Student: The target is a DUF6894 domain-containing protein from Microvirga: MGRRYFYHMTDGMALIVDRQGRRSRSRKQVEPEALCFARQLMQEAPPQVDWSDWQVSVHDQDGYAVAHLPFPANHA

The starting nanobody is: EVQLVESGGGVVQPGGSLRLSCVASRITVSLTFIAWYRQTPGNQRDWLATISPGAKLYYADSVKGRFTVSRDNAKNTVYLQMNSLRPEDTALYYCRDIVNNYWGQGTLVTVSS

Tutor: All the structures and binding effects we discuss are computed predictions, not laboratory measurements.

Student: Numbering sequentially along each chain, what does P53Y in the binder's CDR2 do?

Tutor: Predicted affinity falls sharply, so the starting design remains the current lead. Pro53 rests against the target's Ala14 and Ile16, whereas the tyrosine variant has no reliable placement. A large aromatic ring may not fit where compact proline does.

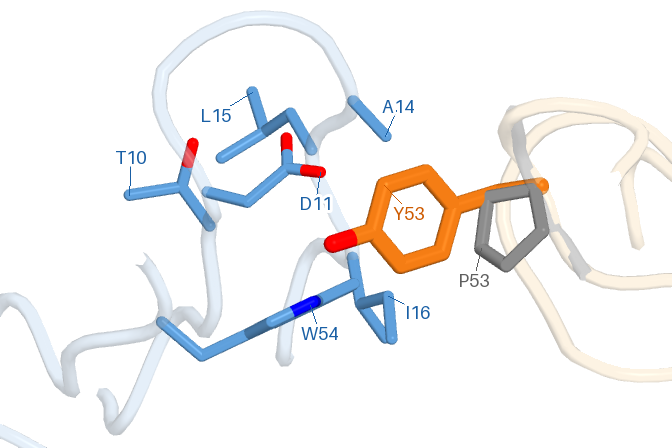
P53Y overlaid on the earlier pose, with the old side chain gray, the new one orange, and target residues including Ala14 and Ile16 blue. Throughout, dashed lines are the polar contacts of just the one model drawn; the text counts only contacts that most of the models share.

Student: What about F33D, in CDR1?

Tutor: It scores far below the current lead. Phe33 nestles among the target's Ile16, Leu41, Trp51 and Trp54, and with aspartate the docking becomes uncertain. Burying a charge in that hydrophobic patch is probably costly, as is losing the ring.

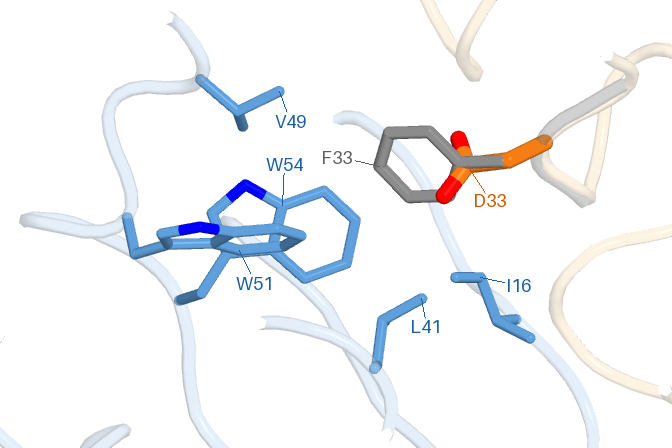
F33D overlaid on the earlier pose, with target Ile16, Leu41, Trp51 and Trp54.

Student: And L31I, in the same loop?

Tutor: This variant is predicted to bind much worse. Leu31 only grazes the target's Leu15, Ile16 and Val17, yet isoleucine leaves no dependable binding arrangement. Such light contacts don't explain the loss, though branching nearer the backbone might disturb the loop.

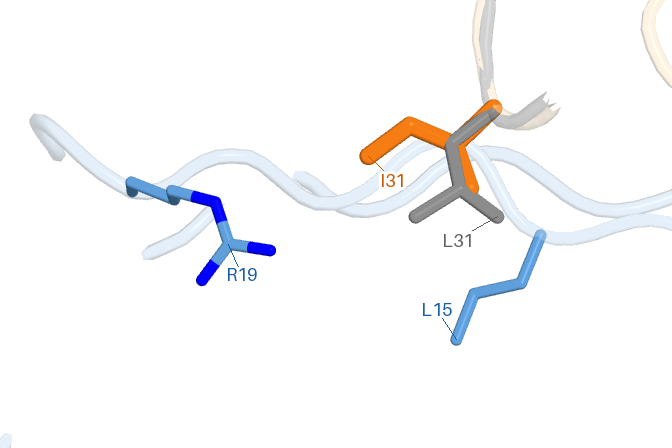
L31I beside target Leu15 and Arg19.

Student: How does I98P in CDR3 fare?

Tutor: The modelled interaction gets much weaker. Ile98 lies against the target's Leu41, Glu44 and Ala45, where a helix gives way to a loop. The proline variant can't be placed with confidence, perhaps because proline has less reach and restricts the backbone.

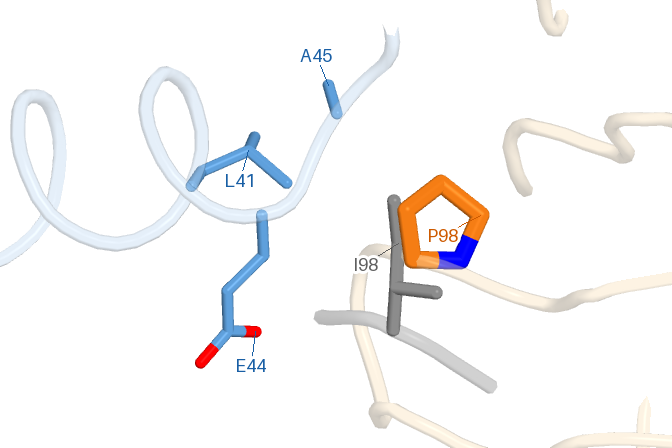
I98P with target Leu41, Glu44 and Ala45.

Student: What happens with T32V in CDR1?

Tutor: Predicted affinity drops steeply. Thr32 just brushes the target's Ile16, and valine leaves the complex poorly defined. The two side chains are similar in shape, so the hydroxyl may matter, although the target contact doesn't show why.

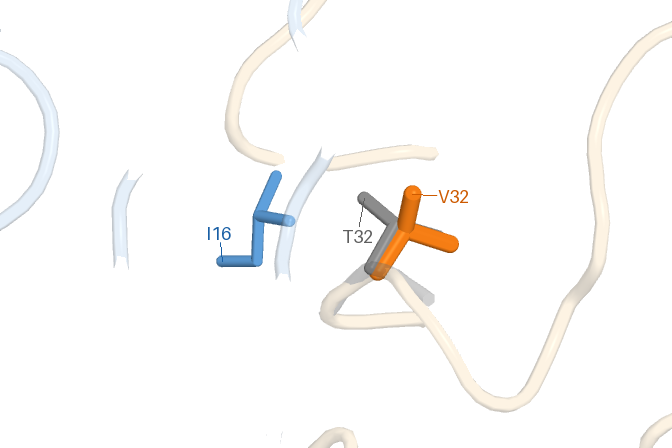
T32V superimposed on the earlier pose, near target Ile16.

Student: What does Y58W do in CDR2?

Tutor: It scores below the current lead. Tyr58 covers Pro46, Gln48 and Val49 in a target loop, while tryptophan gives no trustworthy pose. Aromatic rings often stack well on proline, but the larger double ring may be an awkward fit here.

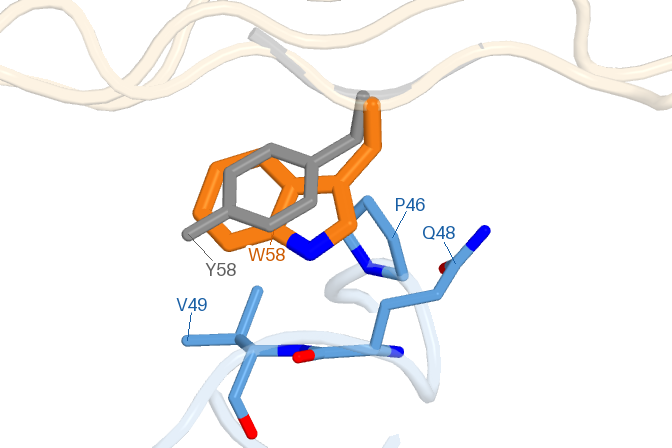
Y58W overlaid on the earlier pose, with target Pro46, Gln48 and Val49.

Student: And F33L, back in CDR1?

Tutor: Binding is predicted to be worse. Phenylalanine's contacts with the target's Ile16, Leu41, Trp51 and Trp54 give way to an uncertain placement. The loss is milder than with aspartate, suggesting that hydrophobicity helps but can't replace the ring's size and shape.

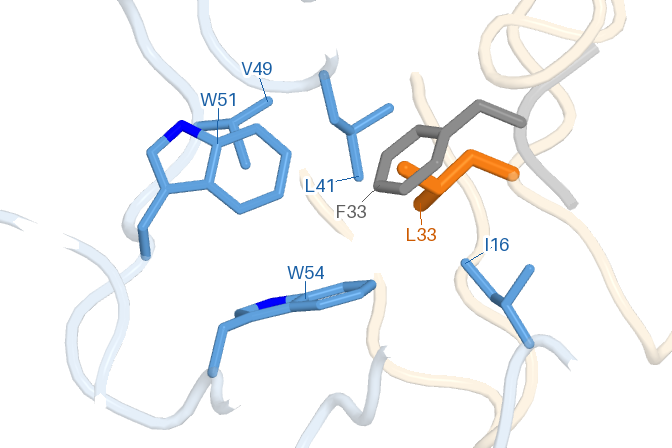
F33L among target Ile16, Leu41, Trp51 and Trp54.

Student: How about leucine in CDR2, with Y58L?

Tutor: The modelled interaction weakens greatly. No convincing pose replaces the one with tyrosine against the target's Pro46, Gln48 and Val49. Leucine costs more than tryptophan does, so this loop may favor a broad, flat face.

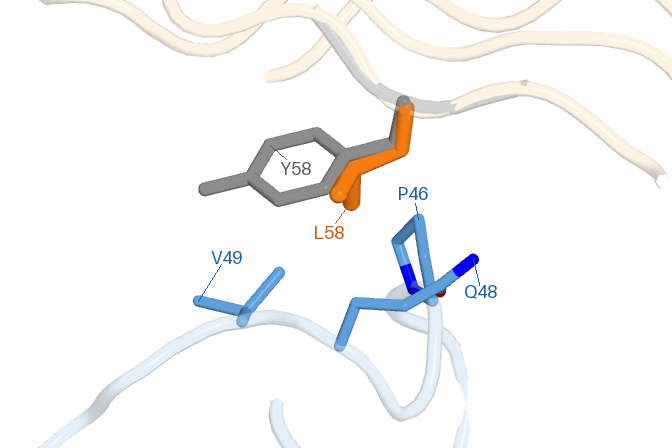
Y58L superimposed on the earlier pose, beside target Pro46, Gln48 and Val49.

Student: What comes of T50Y, also in CDR2?

Tutor: It scores far below the current lead. Thr50 meets the target's Pro46, as do the binder's Trp47 and Tyr58. The variant's docking is unresolved, and I suspect another ring crowds that shared space.

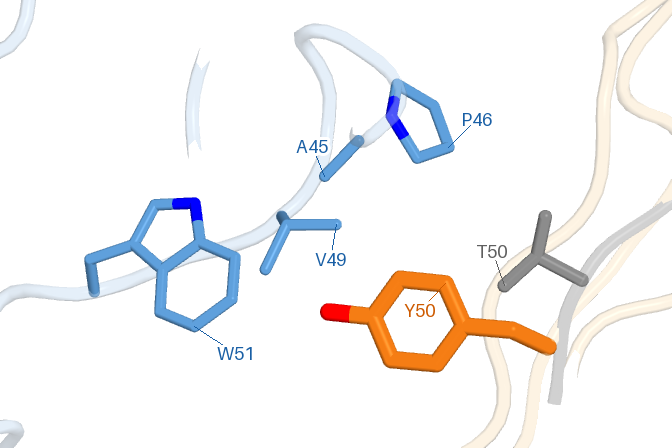
T50Y with target Ala45, Pro46, Val49 and Trp51.

Student: What is the effect of I98V in CDR3?

Tutor: Predicted affinity falls a long way. Valine is just one carbon smaller, yet the binder no longer settles into a clear position. Isoleucine's full length may be needed to meet the target's Leu41, Glu44 and Ala45.

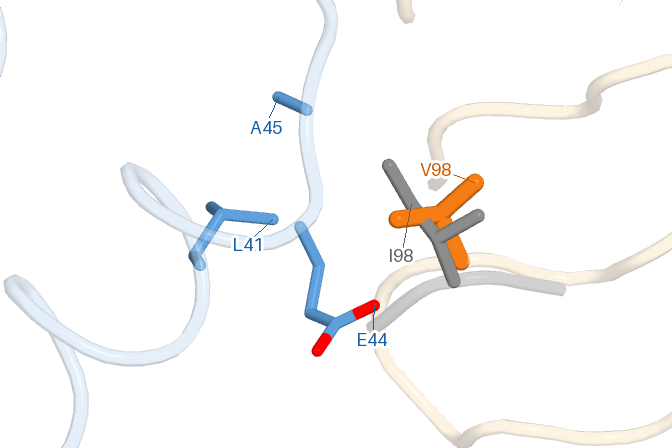
I98V next to target Leu41, Glu44 and Ala45.

Student: And N101D, further along CDR3?

Tutor: It scores about level with the current lead and isn't carried forward. Neither asparagine nor aspartate keeps up a contact with the target, which may be why the added charge makes little difference.

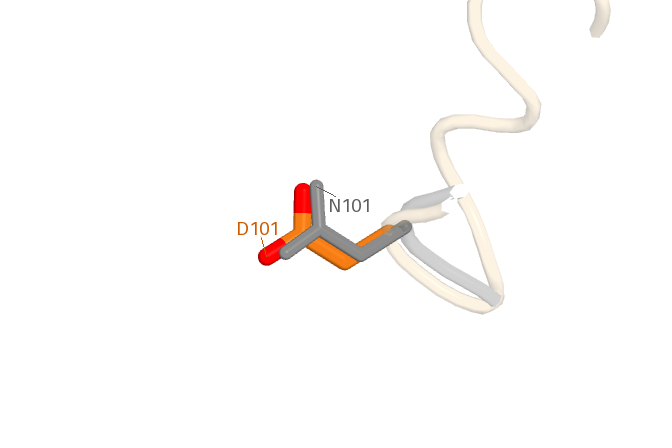
N101D, with no target residue near enough to draw.

Student: What about I98S in that loop?

Tutor: The variant is predicted to bind far worse, so the starting design is still the current lead. With serine there is no reliable pose. A small polar group presumably can't reproduce isoleucine's nonpolar packing against the target's Leu41, Glu44 and Ala45.

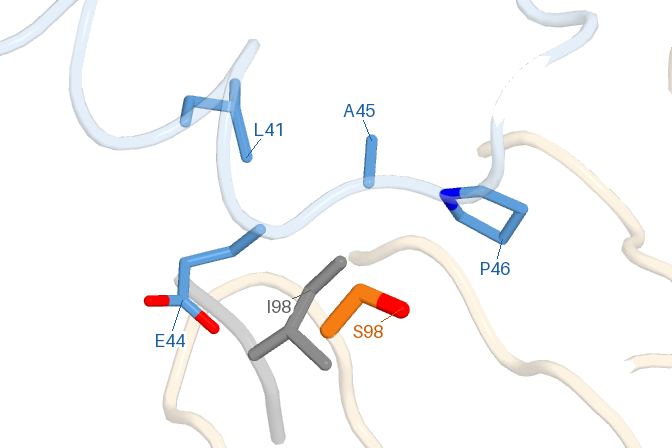
I98S with target Leu41, Glu44, Ala45 and Pro46.

Student: How does L57P in CDR2 fare?

Tutor: Predicted affinity rises, and this variant becomes the current lead. Neither leucine nor proline touches the target consistently, so contacts don't explain the gain. Proline limits backbone motion and might steady the neighboring Tyr58 against the target loop.

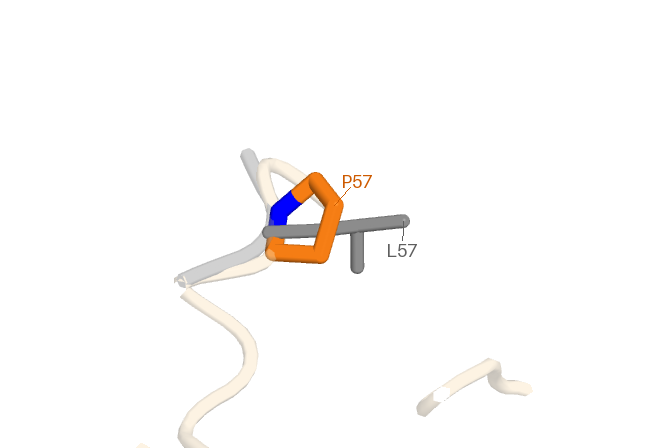
L57P, with no target residue close enough to show.

Student: With Pro57 in place, what does L31M do in CDR1?

Tutor: The modelled interaction gets stronger, and the swap joins L57P in the current lead. Just before the swap, Leu31 skims the target's Leu15, Ile16 and Arg19, whereas Met31 sits snugly against Leu15 and Val17. Its flexible, unbranched chain seems to reach that nonpolar surface better than branched leucine or isoleucine can.

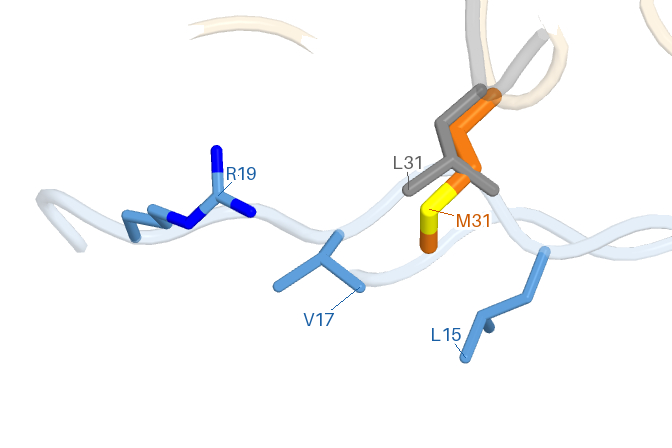
L31M beside target Leu15, Val17 and Arg19.

Student: And methionine in CDR2, with Y58M?

Tutor: That scores far below the current lead. Tyr58 still lies across the target's Pro46, Gln48 and Val49 in the lead, but the variant has no dependable placement. As with leucine, a nonpolar chain appears to be a poor substitute for the ring.

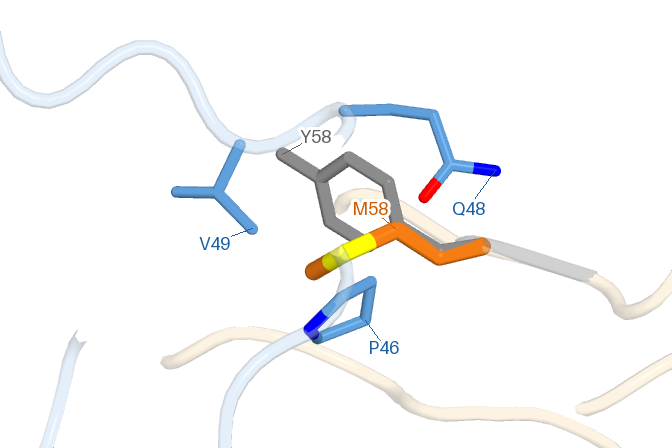
Y58M overlaid on the earlier pose, with target Pro46, Gln48 and Val49.

Student: What happens with F33M in CDR1?

Tutor: There is a large fall in predicted affinity. Of phenylalanine's target partners, Ile16, Leu41, Trp51 and Trp54, methionine keeps only Trp51. The binder's Met31 also loses its contact with target Leu15, suggesting that the ring both fills the patch and helps position the rest of CDR1.

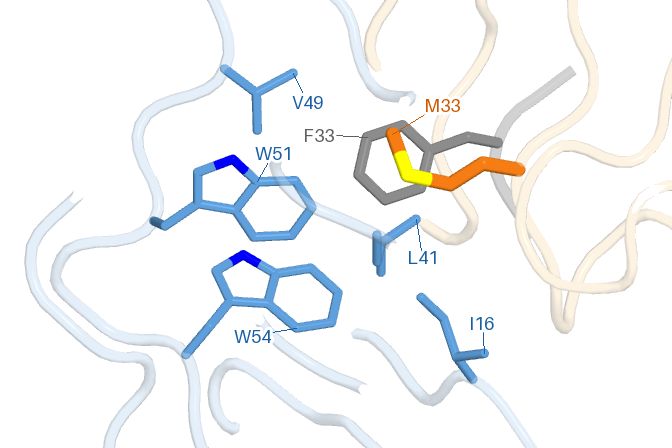
F33M among target Ile16, Leu41, Trp51 and Trp54.

Student: What about Y58H in CDR2?

Tutor: Binding is predicted to be much worse. Tyrosine's fit against the target's Pro46, Gln48 and Val49 gives way to an ill-defined complex. Histidine is aromatic but smaller and more polar, so a ring alone doesn't seem sufficient.

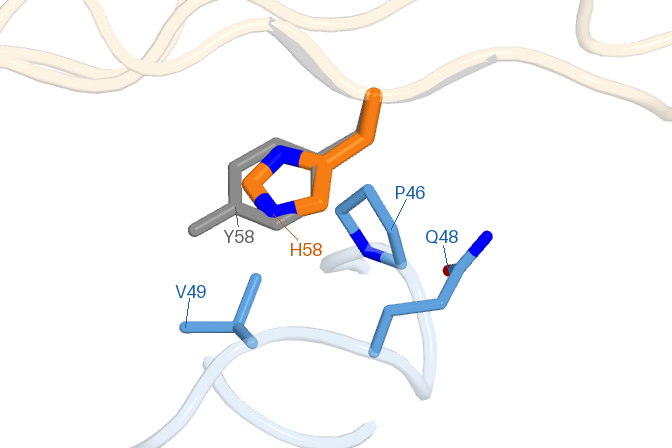
Y58H superimposed on the earlier pose, near target Pro46, Gln48 and Val49.

Student: How does T50Q do in the same loop?

Tutor: The modelled interaction becomes far weaker. Threonine tucks against the target's Pro46, while glutamine leaves the binder's position in doubt. Both glutamine and tyrosine are longer than threonine, which points to limited room.

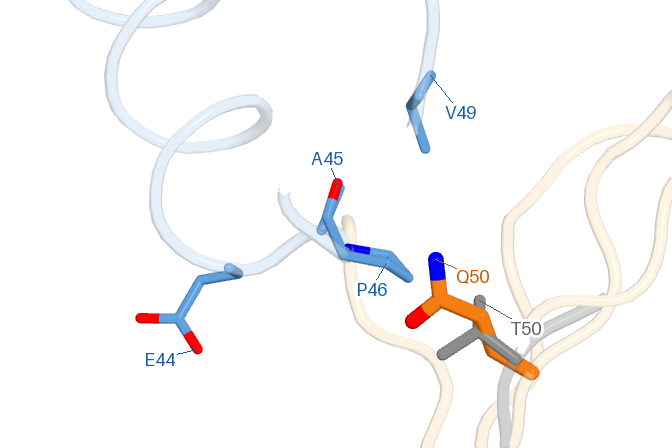
T50Q overlaid on the earlier pose, with target Glu44, Ala45, Pro46 and Val49.

Student: And T32A in CDR1?

Tutor: It scores far below the current lead. Threonine's light touch on the target's Ile16 hardly explains why the alanine variant lacks a clear pose. Alanine and valine both remove the hydroxyl, so that group may support the loop's shape.

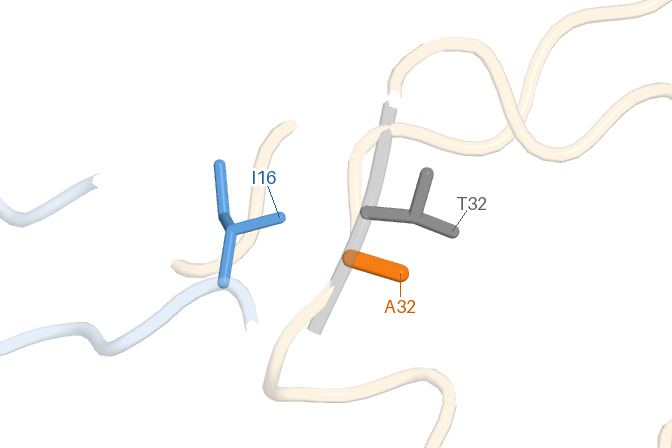
T32A near target Ile16.

Student: Which design comes out best overall?

Tutor: The one carrying L57P and L31M, which is predicted to bind far better than the start and has a confidently modelled interface. Its sequence is: EVQLVESGGGVVQPGGSLRLSCVASRITVSMTFIAWYRQTPGNQRDWLATISPGAKPYYADSVKGRFTVSRDNAKNTVYLQMNSLRPEDTALYYCRDIVNNYWGQGTLVTVSS

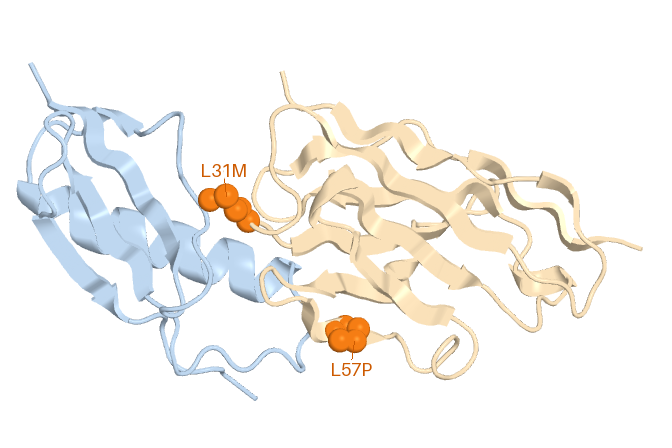
The whole final complex, with the target pale blue, the binder pale orange, and the changed side chains Met31 and Pro57 as orange spheres.

Student: What does this target want from a binder?

Tutor: The predictions favor a mostly hydrophobic surface with closely matched shapes. Binder position 33 calls for phenylalanine against the target's Ile16, Leu41, Trp51 and Trp54. Position 98 calls for isoleucine against Leu41, Glu44 and Ala45, and position 58 for tyrosine across Pro46, Gln48 and Val49. Compact residues appear to suit positions 50 and 53, with threonine beside target Pro46 and proline beside Ala14 and Ile16.

Around that core, the predictions favor methionine at 31 to reach target Leu15 and Val17, along with proline at 57 and threonine at 32, possibly for loop shape. The binder's framework Trp47 also meets target Pro46, its Val99 meets Ile16 and Leu41, and its Arg96 forms a salt bridge with Glu44, though no variant tests those three.

They argue against a charge or an aliphatic chain at 33, long side chains at 50, a bulky ring at 53, anything smaller at 98, and replacing the tyrosine at 58. Even swaps that look conservative, such as L31I, T32V and I98V, carry large predicted costs against this target.